# A minibinder against the tail terminator

A phenylalanine on one strand of the tail terminator lay at the centre of this binding site, amid other greasy side chains and a rim of charged ones. The binder was a 71-residue minibinder that presented its strands and loops to that surface.

Target sequence: MSTAVDILDHDDFRKLVEDNVLSAVAQYAPTYPVQLDNVPFEQPKSGYWVSLCIKTGDSQRRSIGSNLFIERTPGFVQIDVTIPKDKGHADVEKLAHKLADSLAYRKPSRGTVRGNFWKKSVGSAPVTGPYYRIMGRVFFWYEGFVKNIPAGV

Starting design: LRLYAIMSREQAYAMAEKLKERYKDDPDVQVYEDDHYIVIYDKNTGDIFFLFRFDGDIVGFFVAPDYNPNV

Predicted starting complex, target first:
Amino acid sequence: MSTAVDILDHDDFRKLVEDNVLSAVAQYAPTYPVQLDNVPFEQPKSGYWVSLCIKTGDSQRRSIGSNLFIERTPGFVQIDVTIPKDKGHADVEKLAHKLADSLAYRKPSRGTVRGNFWKKSVGSAPVTGPYYRIMGRVFFWYEGFVKNIPAGV
Amino acid sequence: LRLYAIMSREQAYAMAEKLKERYKDDPDVQVYEDDHYIVIYDKNTGDIFFLFRFDGDIVGFFVAPDYNPNV
Repeated sequence: MSTAVDILDHDDFRKLVEDNVLSAVAQYAPTYPVQLDNVPFEQPKSGYWVSLCIKTGDSQRRSIGSNLFIERTPGFVQIDVTIPKDKGHADVEKLAHKLADSLAYRKPSRGTVRGNFWKKSVGSAPVTGPYYRIMGRVFFWYEGFVKNIPAGV
Repeated sequence: LRLYAIMSREQAYAMAEKLKERYKDDPDVQVYEDDHYIVIYDKNTGDIFFLFRFDGDIVGFFVAPDYNPNV
């Protein structure tokens, strides 16, 4: 039960994203298994599942006073909805939008981080096998506080 | 820091002014403020004493261990 806000913990951002997206999956597609980055996942025999990953770019720091900085990290969350081929596409596209909307255009906080999800992109994606896939991307930056480690001498 | 209270913007500004007044004569304490944060911290270490984090109309007020916003 930690609600501490100290030094930027990048894991708080991952938790922020997962909590929001998994909650949306539970609400709108409770029977879809969710594949997470670097977590064992067996492709369901049903052929219906969601994949979630986070891609980050380079972090940048700005001073806000003596020995205290804000560090900001840009990137995007990718949310893929996969179904069997020849089952139509309107419901999959609608679902992808609803899942992306758990984050898109919001400024949520969790623990040591504050996020800004400033762009949504939804469209079809290639996939191997008898599947149809819609890819959602939600572009972000997140930030938190970091302390200066004085230059040694 | 631990979450001490959830408050409105008005409540946050009032508490922040109280805390700024408490530390106005302490040369080691700095205040940073923008649209999303009010931070009261030790300039020598970067340690945060009090943080107001604005999330729309809701403000999270966080307090360091051993600090009391009401004294």

That phenylalanine, Phe145, was contacted in the starting design by the binder's Tyr37, Val39, Ile48 and Leu51. At the rim, the binder's Asp34 and Asp47 formed salt bridges with the target's Arg62 and Lys147, respectively.

Every structure and binding outcome here was a prediction, with no experimental measurement behind it. A script chose the mutations, all in the binder, and each mutant was built from and compared with the incumbent, the best design up to that point.

## 1. I48V, R53G and D55A

When I48V, R53G and D55A were introduced into the starting design, predicted binding declined sharply. The mutant could not be placed reliably on the target. In the binder, Ile48 had rested on the target's Leu68 and Phe145, Arg53 had hydrogen-bonded to the backbone of its Gly111, and Asp55 had grazed its Lys107. All three side chains shrank, so their effects could not be separated.

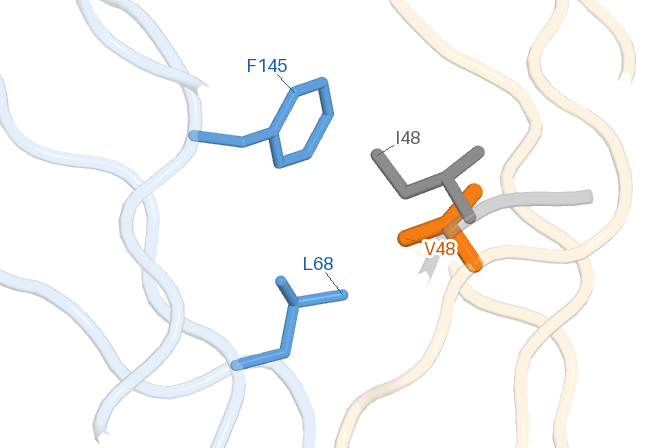
I48V beside the target's Leu68 and Phe145, with the old side chain in gray, the new one in orange and target residues in blue. Throughout, dashed lines are the polar contacts of just the one model drawn; some don't hold up in repeat predictions, and the text doesn't count them.

## 2. L1M, Y41F and N70D

The L1M, Y41F and N70D mutant was predicted to bind the target better, and became the incumbent. On the binder's third strand, Phe41 kept the tyrosine's contact with the target's Gly65 and Leu68 but lacked the hydroxyl that had bonded to its Ser66 backbone. Met1 gave up the leucine's backbone hydrogen bonds to the target's N-terminal segment and lay against Asp6 there, as the binder's Ile48 now did too. Position 70 made no lasting contact. No single mutation could be credited, but those hydrogen bonds appeared dispensable.

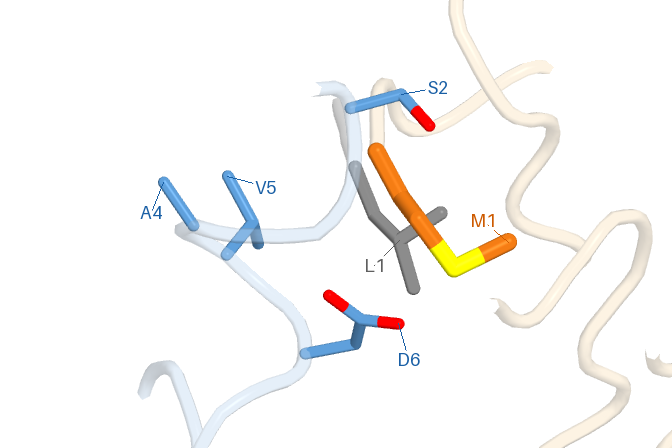
L1M with the target's Ser2, Ala4, Val5 and Asp6.

## 3. Y32W, V39L and I48V

Against the target, Y32W, V39L and I48V made for a much worse predicted binder, with no trustworthy complex. The binder's Tyr32 had covered the target's Ile64, while Val39 and Ile48 had both met the target's Phe145. The replacements were all hydrophobic, but two were larger and one smaller, suggesting that shape mattered as well as greasiness.

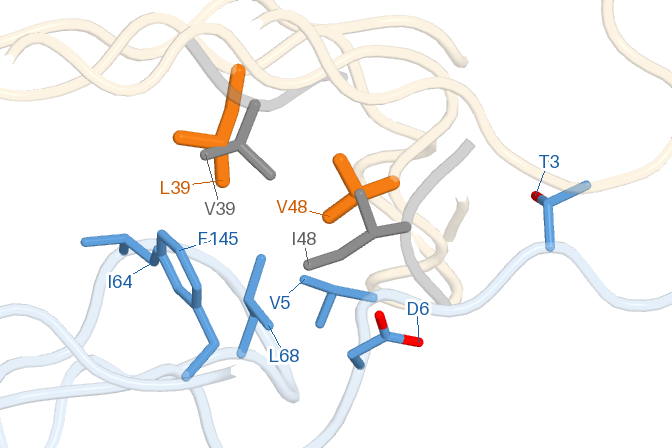
I48V and V39L among target residues including Ile64, Leu68 and Phe145.

## 4. R53N

The R53N mutant was predicted to engage the target far less strongly than the incumbent did, and its placement was uncertain. From the binder's fourth strand, Arg53 had reached the backbone of the target's Gly111. Asparagine can also donate hydrogen bonds, but it was probably too short to span that gap, and it offered little hydrocarbon surface in return.

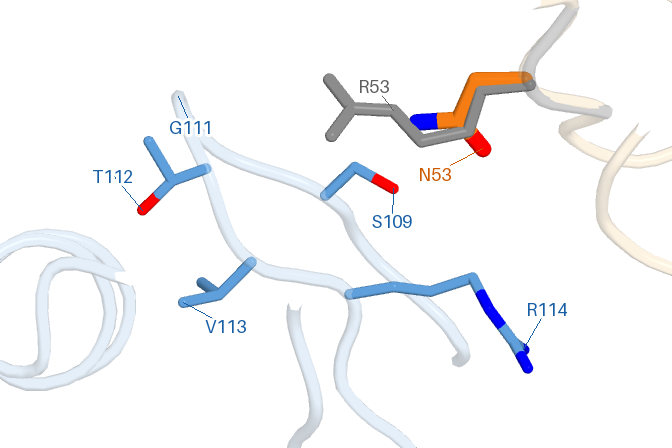
R53N, overlaid on the earlier design's pose, beside the target's Gly111, Thr112 and Arg114.

## 5. G46E and D55Q

The G46E and D55Q mutant, set against the incumbent, was a far weaker binder in the prediction. No dependable complex emerged. The binder's Gly46 had sat in a loop just brushing the target's Ser66, Asn67, Leu68 and Lys147, and Asp55 had only skimmed the target's Lys107. A glutamate may have crowded the loop or denied it a conformation suited to glycine, though D55Q could also have contributed.

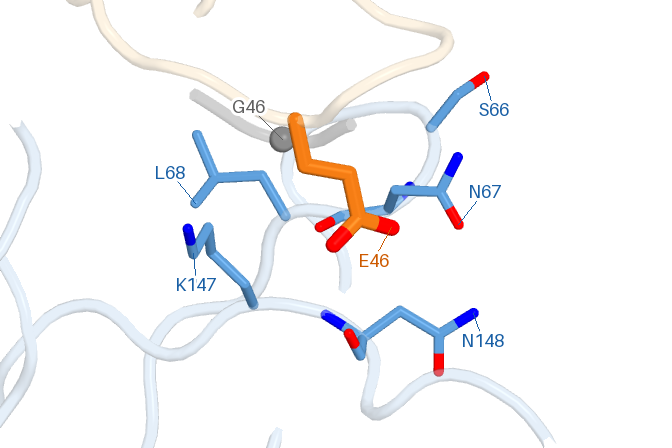
G46E, overlaid on the earlier design's pose, near the target's Ser66, Asn67, Leu68 and Lys147.

## 6. R53M and Y67K

When R53M and Y67K were introduced, predicted binding improved, and both were carried forward. Met53 traded the hydrogen bond to the target's Gly111 for close contact with its Thr112. The binder's Leu51 and Phe62 joined in on that threonine, and Phe62 also met Gly111, while Met1 and Ile48 left the target's Asp6. Methionine kept much of arginine's length without its charge, plausibly allowing a small nonpolar cluster to form. Position 67 had no stable contact either way, but its share of the gain was not isolated.

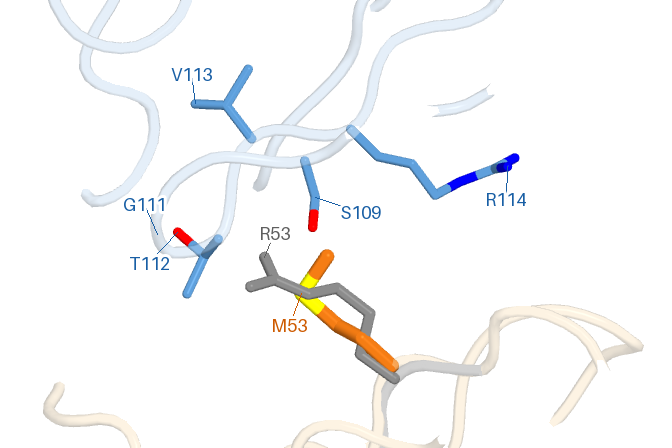
R53M beside the target's Gly111, Thr112 and Arg114.

## 7. D47N, I48E and M53Q

The D47N, I48E and M53Q mutant was predicted to bind much worse and could not be positioned with confidence. D47N removed the charge that had paired with the target's Lys147. I48E put a carboxylate where the binder had covered the target's Leu68 and Phe145, and M53Q made the partner of the target's Thr112 polar. Burying a charge is usually costly, but any of these could have been responsible.

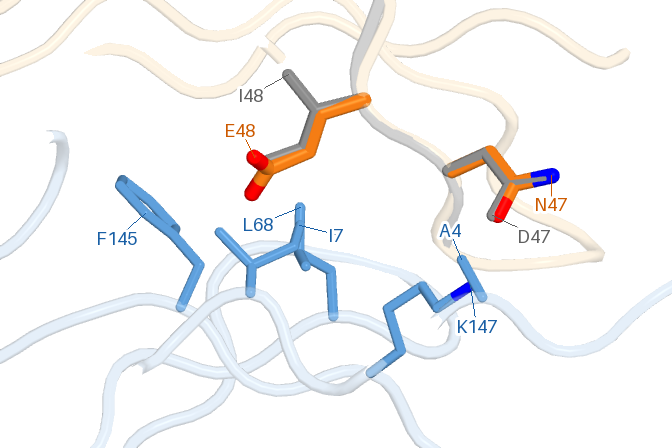
I48E and D47N, overlaid on the earlier design's pose, near the target's Leu68, Phe145 and Lys147.

## 8. Y37R and K43R

Against the target, Y37R and K43R made for a far poorer predicted binder, lacking any credible pose. The binder's Tyr37 had both lain against the target's Ile70, Glu143 and Phe145 and hydrogen-bonded to its Arg114 and Glu143. Arginine lost the ring and brought a positive charge near the target's arginines. The binder's Lys43 had bonded to the target's Asn67 through its backbone, which arginine could also do, so Y37R was the likelier cause.

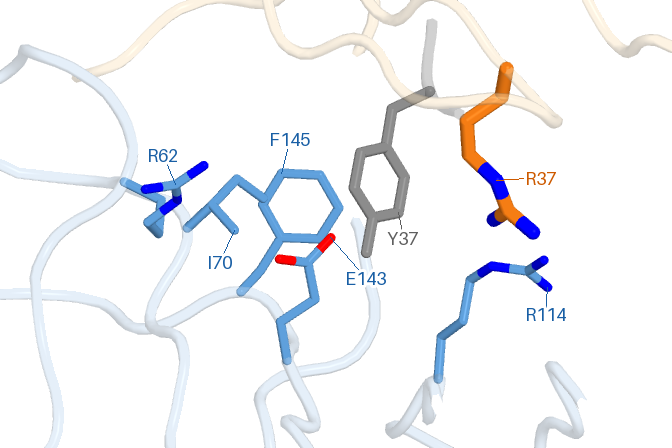
Y37R among the target's Arg62, Ile70, Arg114, Glu143 and Phe145.

## 9. H36D

The H36D mutant was predicted to engage the target less strongly than the incumbent did. The binder's loop residue His36 had leaned on the target's Arg114. Aspartate made a backbone hydrogen bond to that arginine but came close to the like charge of the target's Glu143. The binder's Tyr37 also lost its bond to Arg114, and Leu51 and Met53 came off the target's Thr112. Those losses may have outweighed the new bond.

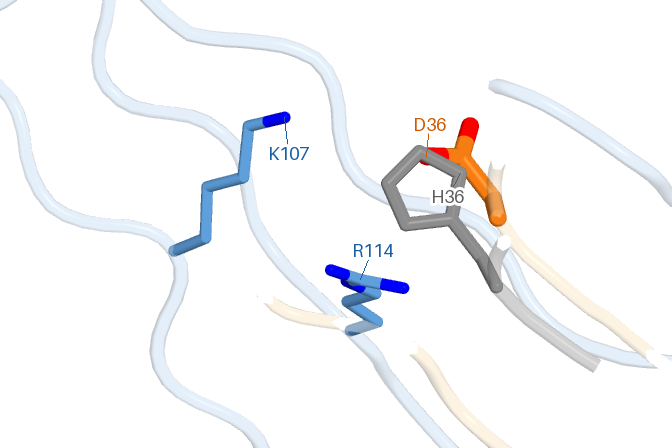
H36D with the target's Lys107 and Arg114.

## 10. A14K

The A14K mutant, set against the incumbent, was a weaker predicted binder. Position 14 lay in the binder's first helix, where neither residue made lasting contact with the target. The contacts did not explain the decline.

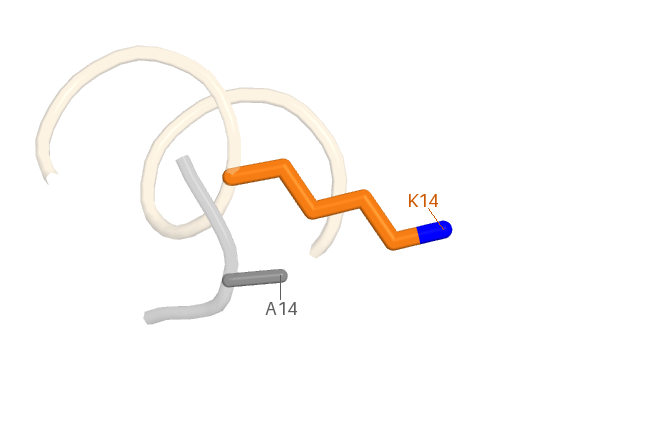
A14K, with no target residue close enough to be drawn.

## 11. I6R

When I6R was introduced, predicted binding improved, and this mutant became the incumbent. Position 6 lay on the binder's first strand and had no persistent target contact before or after. An indirect effect through the binder's fold or charge was possible, but the contacts supplied no reason.

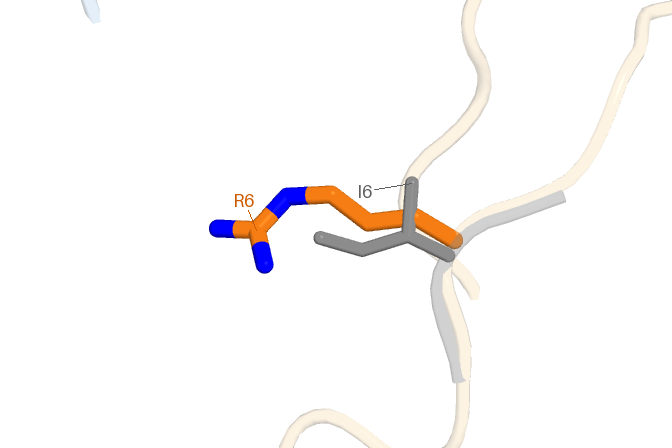
I6R, with no target residue near enough to be drawn.

## 12. S8T and H36D

The S8T and H36D mutant was predicted to bind about as well as the incumbent, and was not kept. The binder's position 8 stayed off the interface. This time Asp36 formed a salt bridge with the target's Arg114, although it still lay near the target's Glu143. Arg114 gained a backbone hydrogen bond with the binder's Phe54 and lost its bond to Tyr37, apparently an even trade.

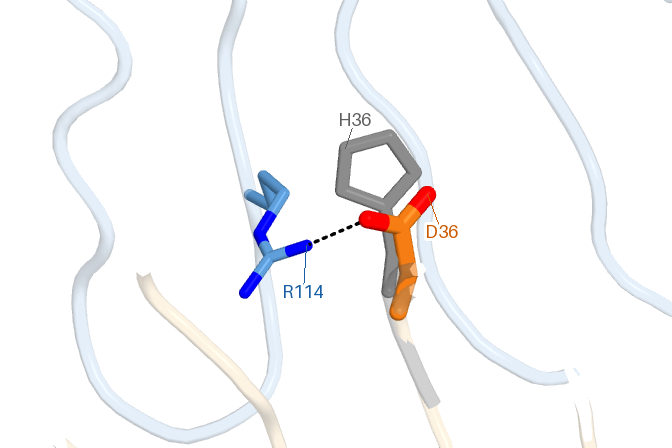
H36D beside the target's Arg114.

## 13. M53D

Against the target, M53D made for a much worse predicted binder. In the incumbent, Met53 touched the target's Thr112 and Arg114. Aspartate formed a salt bridge with Arg114 but left Thr112, and the pose shifted. The binder's Tyr32 gained a hydrogen bond to the target's Arg62, while Tyr37, Leu51 and Phe62 lost their packing against the target's Glu143, Thr112 and Gly111, respectively. An ion pair seemed a poor substitute for the close fit around methionine.

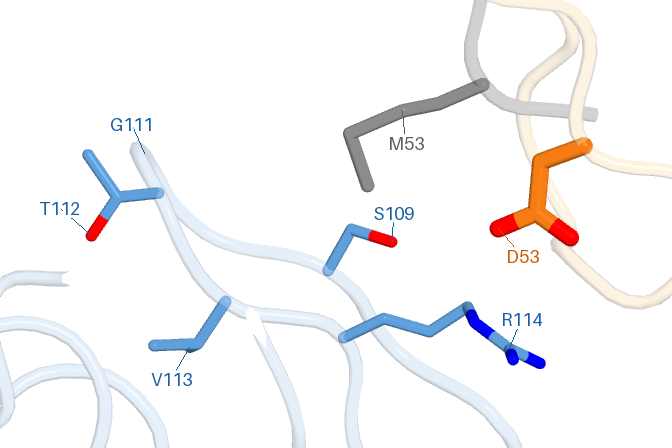
M53D beside the target's Gly111, Thr112 and Arg114.

## 14. G46D, D47L and M53A

The G46D, D47L and M53A mutant was predicted to engage the target far less strongly than the incumbent did, and had no reliable pose. It added a side chain at the binder's loop glycine, removed the salt bridge to the target's Lys147, and cut back the residue covering the target's Thr112 and Arg114. Moving the acid one position along the loop did not rescue the combination.

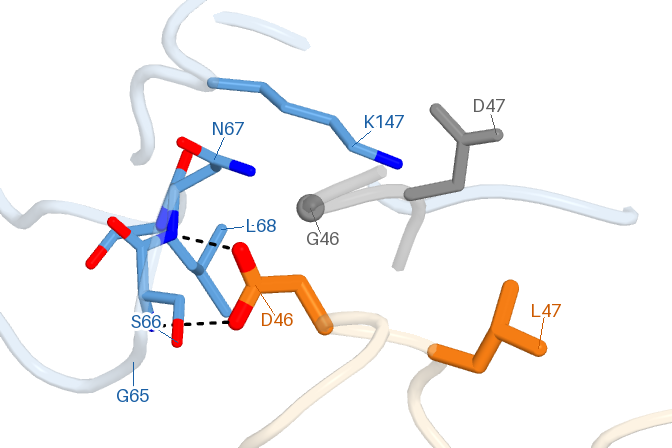
G46D and D47L near the target's Ser66, Asn67, Leu68 and Lys147.

## 15. F41M, G46I and I48T

The F41M, G46I and I48T mutant, set against the incumbent, was a much weaker predicted binder whose position could not be trusted. The binder's Phe41 and Ile48 had flanked the target's Leu68, with Gly46 close by. The mutations replaced a rigid ring with a flexible chain, added bulk to the loop and introduced a hydroxyl beside the target's Phe145. Together they probably spoiled the fit around Leu68.

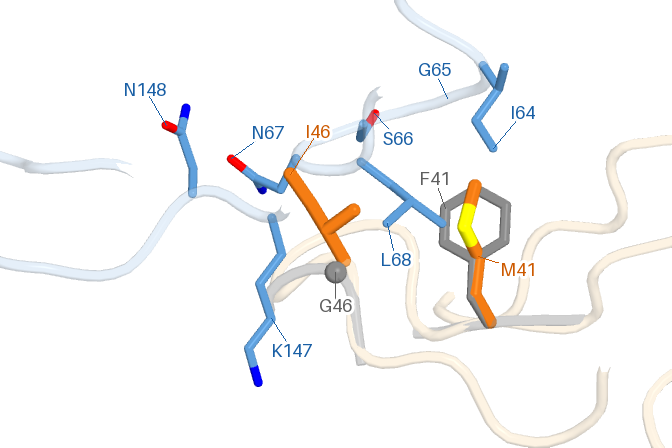
G46I and F41M, overlaid on the earlier design's pose, near the target's Gly65, Ser66, Asn67 and Leu68.

## 16. H36D

When H36D alone was introduced into the incumbent, which now carried Arg6, predicted binding held about steady. The mutation was not kept. As in mutant 12, Asp36 paired with the target's Arg114 while sitting near its Glu143, and the binder's Phe54 backbone replaced Tyr37 as a hydrogen-bond partner of Arg114. S8T had therefore probably mattered little, and the contrast with mutant 9 suggested some dependence on background.

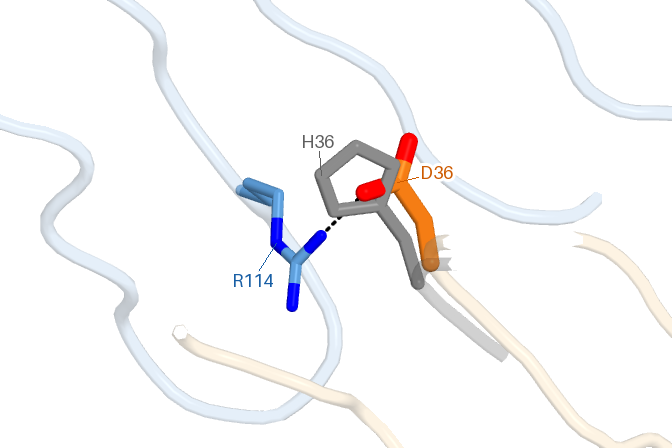
H36D next to the target's Arg114.

## 17. Y32W, K43T and T45S

The Y32W, K43T and T45S mutant was predicted to bind far worse, with no convincing placement. Tryptophan enlarged the ring that had lain on the target's Ile64. In the binder's loop, Lys43 had made a backbone bond to the target's Asn67, and Thr45 had only grazed the target's Asn67, Lys147 and Asn148. Y32W was shared with mutant 3, making its bulk a suspect, but it was never tested alone.

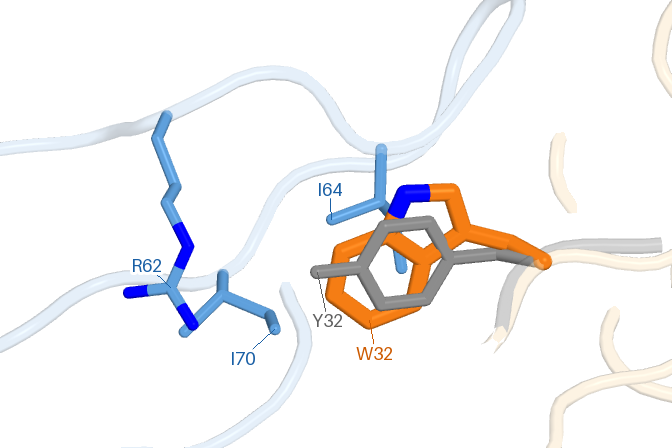
Y32W, overlaid on the earlier design's pose, near the target's Arg62, Ile64 and Ile70.

## 18. Q30K, H36E and M53R

Against the target, Q30K, H36E and M53R made for a far worse predicted binder. Lys30 lost the glutamine's hydrogen bonds to the target's Ser66. Glu36 formed salt bridges with the target's Lys107 and Arg114, and Arg53 regained its bond to the target's Gly111 but sat against the like charge of Arg114. That target arginine again exchanged the binder's Tyr37 for the Phe54 backbone. The binder's Leu51 left the target's Thr112, and Phe62 left Gly111. The new salt bridges apparently could not offset these losses.

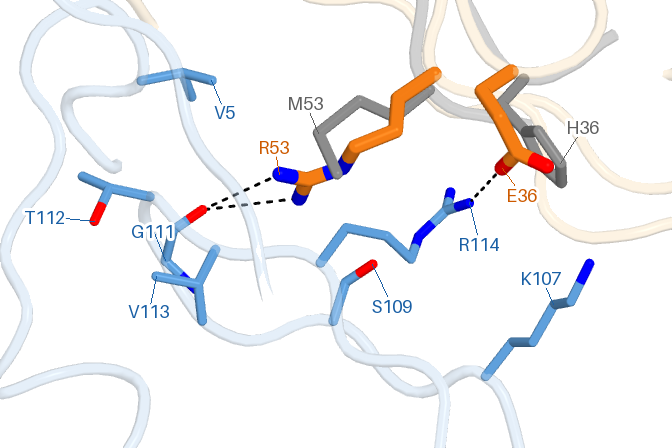
M53R and H36E among target residues including Lys107, Gly111, Thr112 and Arg114.

## 19. Y37F, I48V and L51V

The Y37F, I48V and L51V mutant was predicted to engage the target far less strongly than the incumbent did, and yielded no dependable complex. All three binder positions had touched the target's Phe145. Y37F removed the hydroxyl available to the target's Arg114 and Glu143, and both valines supplied less hydrophobic surface. These individually conservative changes may together have left the centre of the interface underfilled.

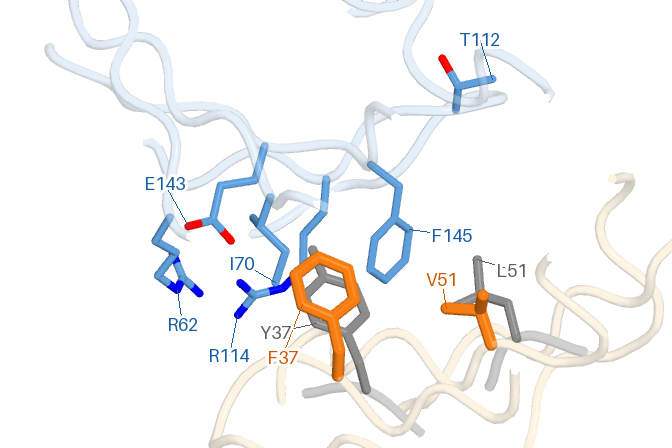
Y37F and L51V among target residues including Thr112, Arg114, Glu143 and Phe145.

## The final design

The best design overall was mutant 11, carrying L1M, I6R, Y41F, R53M, Y67K and N70D. It was predicted to bind far better than the starting design, and its interface was modelled with confidence.

Final sequence: MRLYARMSREQAYAMAEKLKERYKDDPDVQVYEDDHYIVIFDKNTGDIFFLFMFDGDIVGFFVAPDKNPDV

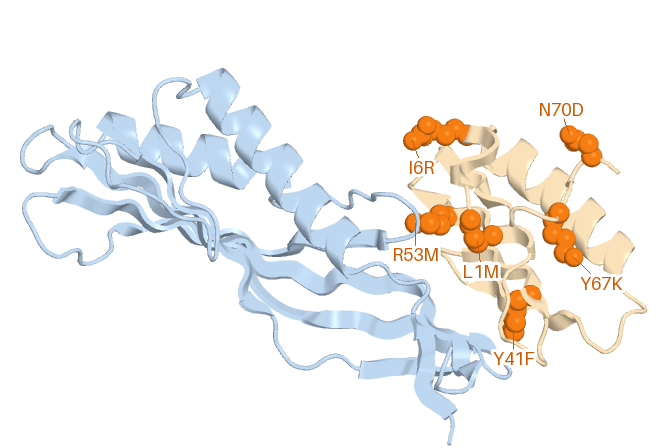
The whole final complex, with the target in pale blue, the binder in pale orange and side chains that differ from the start as orange spheres.

## What this target wanted from a binder

The predictions favored a closely fitted hydrophobic centre. The binder's Tyr37, Val39, Ile48 and Leu51 surrounded the target's Phe145, Phe41 and Ile48 covered its Leu68, and Tyr32 lay on its Ile64. Resizing these residues or making them more polar went with large predicted losses, though always in combinations that left individual blame uncertain. Position 41 managed without a hydroxyl, whereas Tyr37 also hydrogen-bonded to the target's Arg114 and Glu143.

At binder position 53, the predictions favored a long, nonpolar side chain that joined Leu51 and Phe62 on the target's Thr112. Methionine fared best, while asparagine and aspartate were each very damaging alone.

At the rim, the favored design kept Asp34 and Asp47 opposite the target's Arg62 and Lys147, Gln30 bonded to its Ser66, and the backbone of Lys43 and Asn44 bonded to its Asn67. Every mutant that replaced the binder's Gly46 fared much worse, although each had other changes. The predictions argued against crowding that loop and against chasing the target's Arg114 with acidic side chains, since no mutant that gained such a salt bridge improved on the incumbent.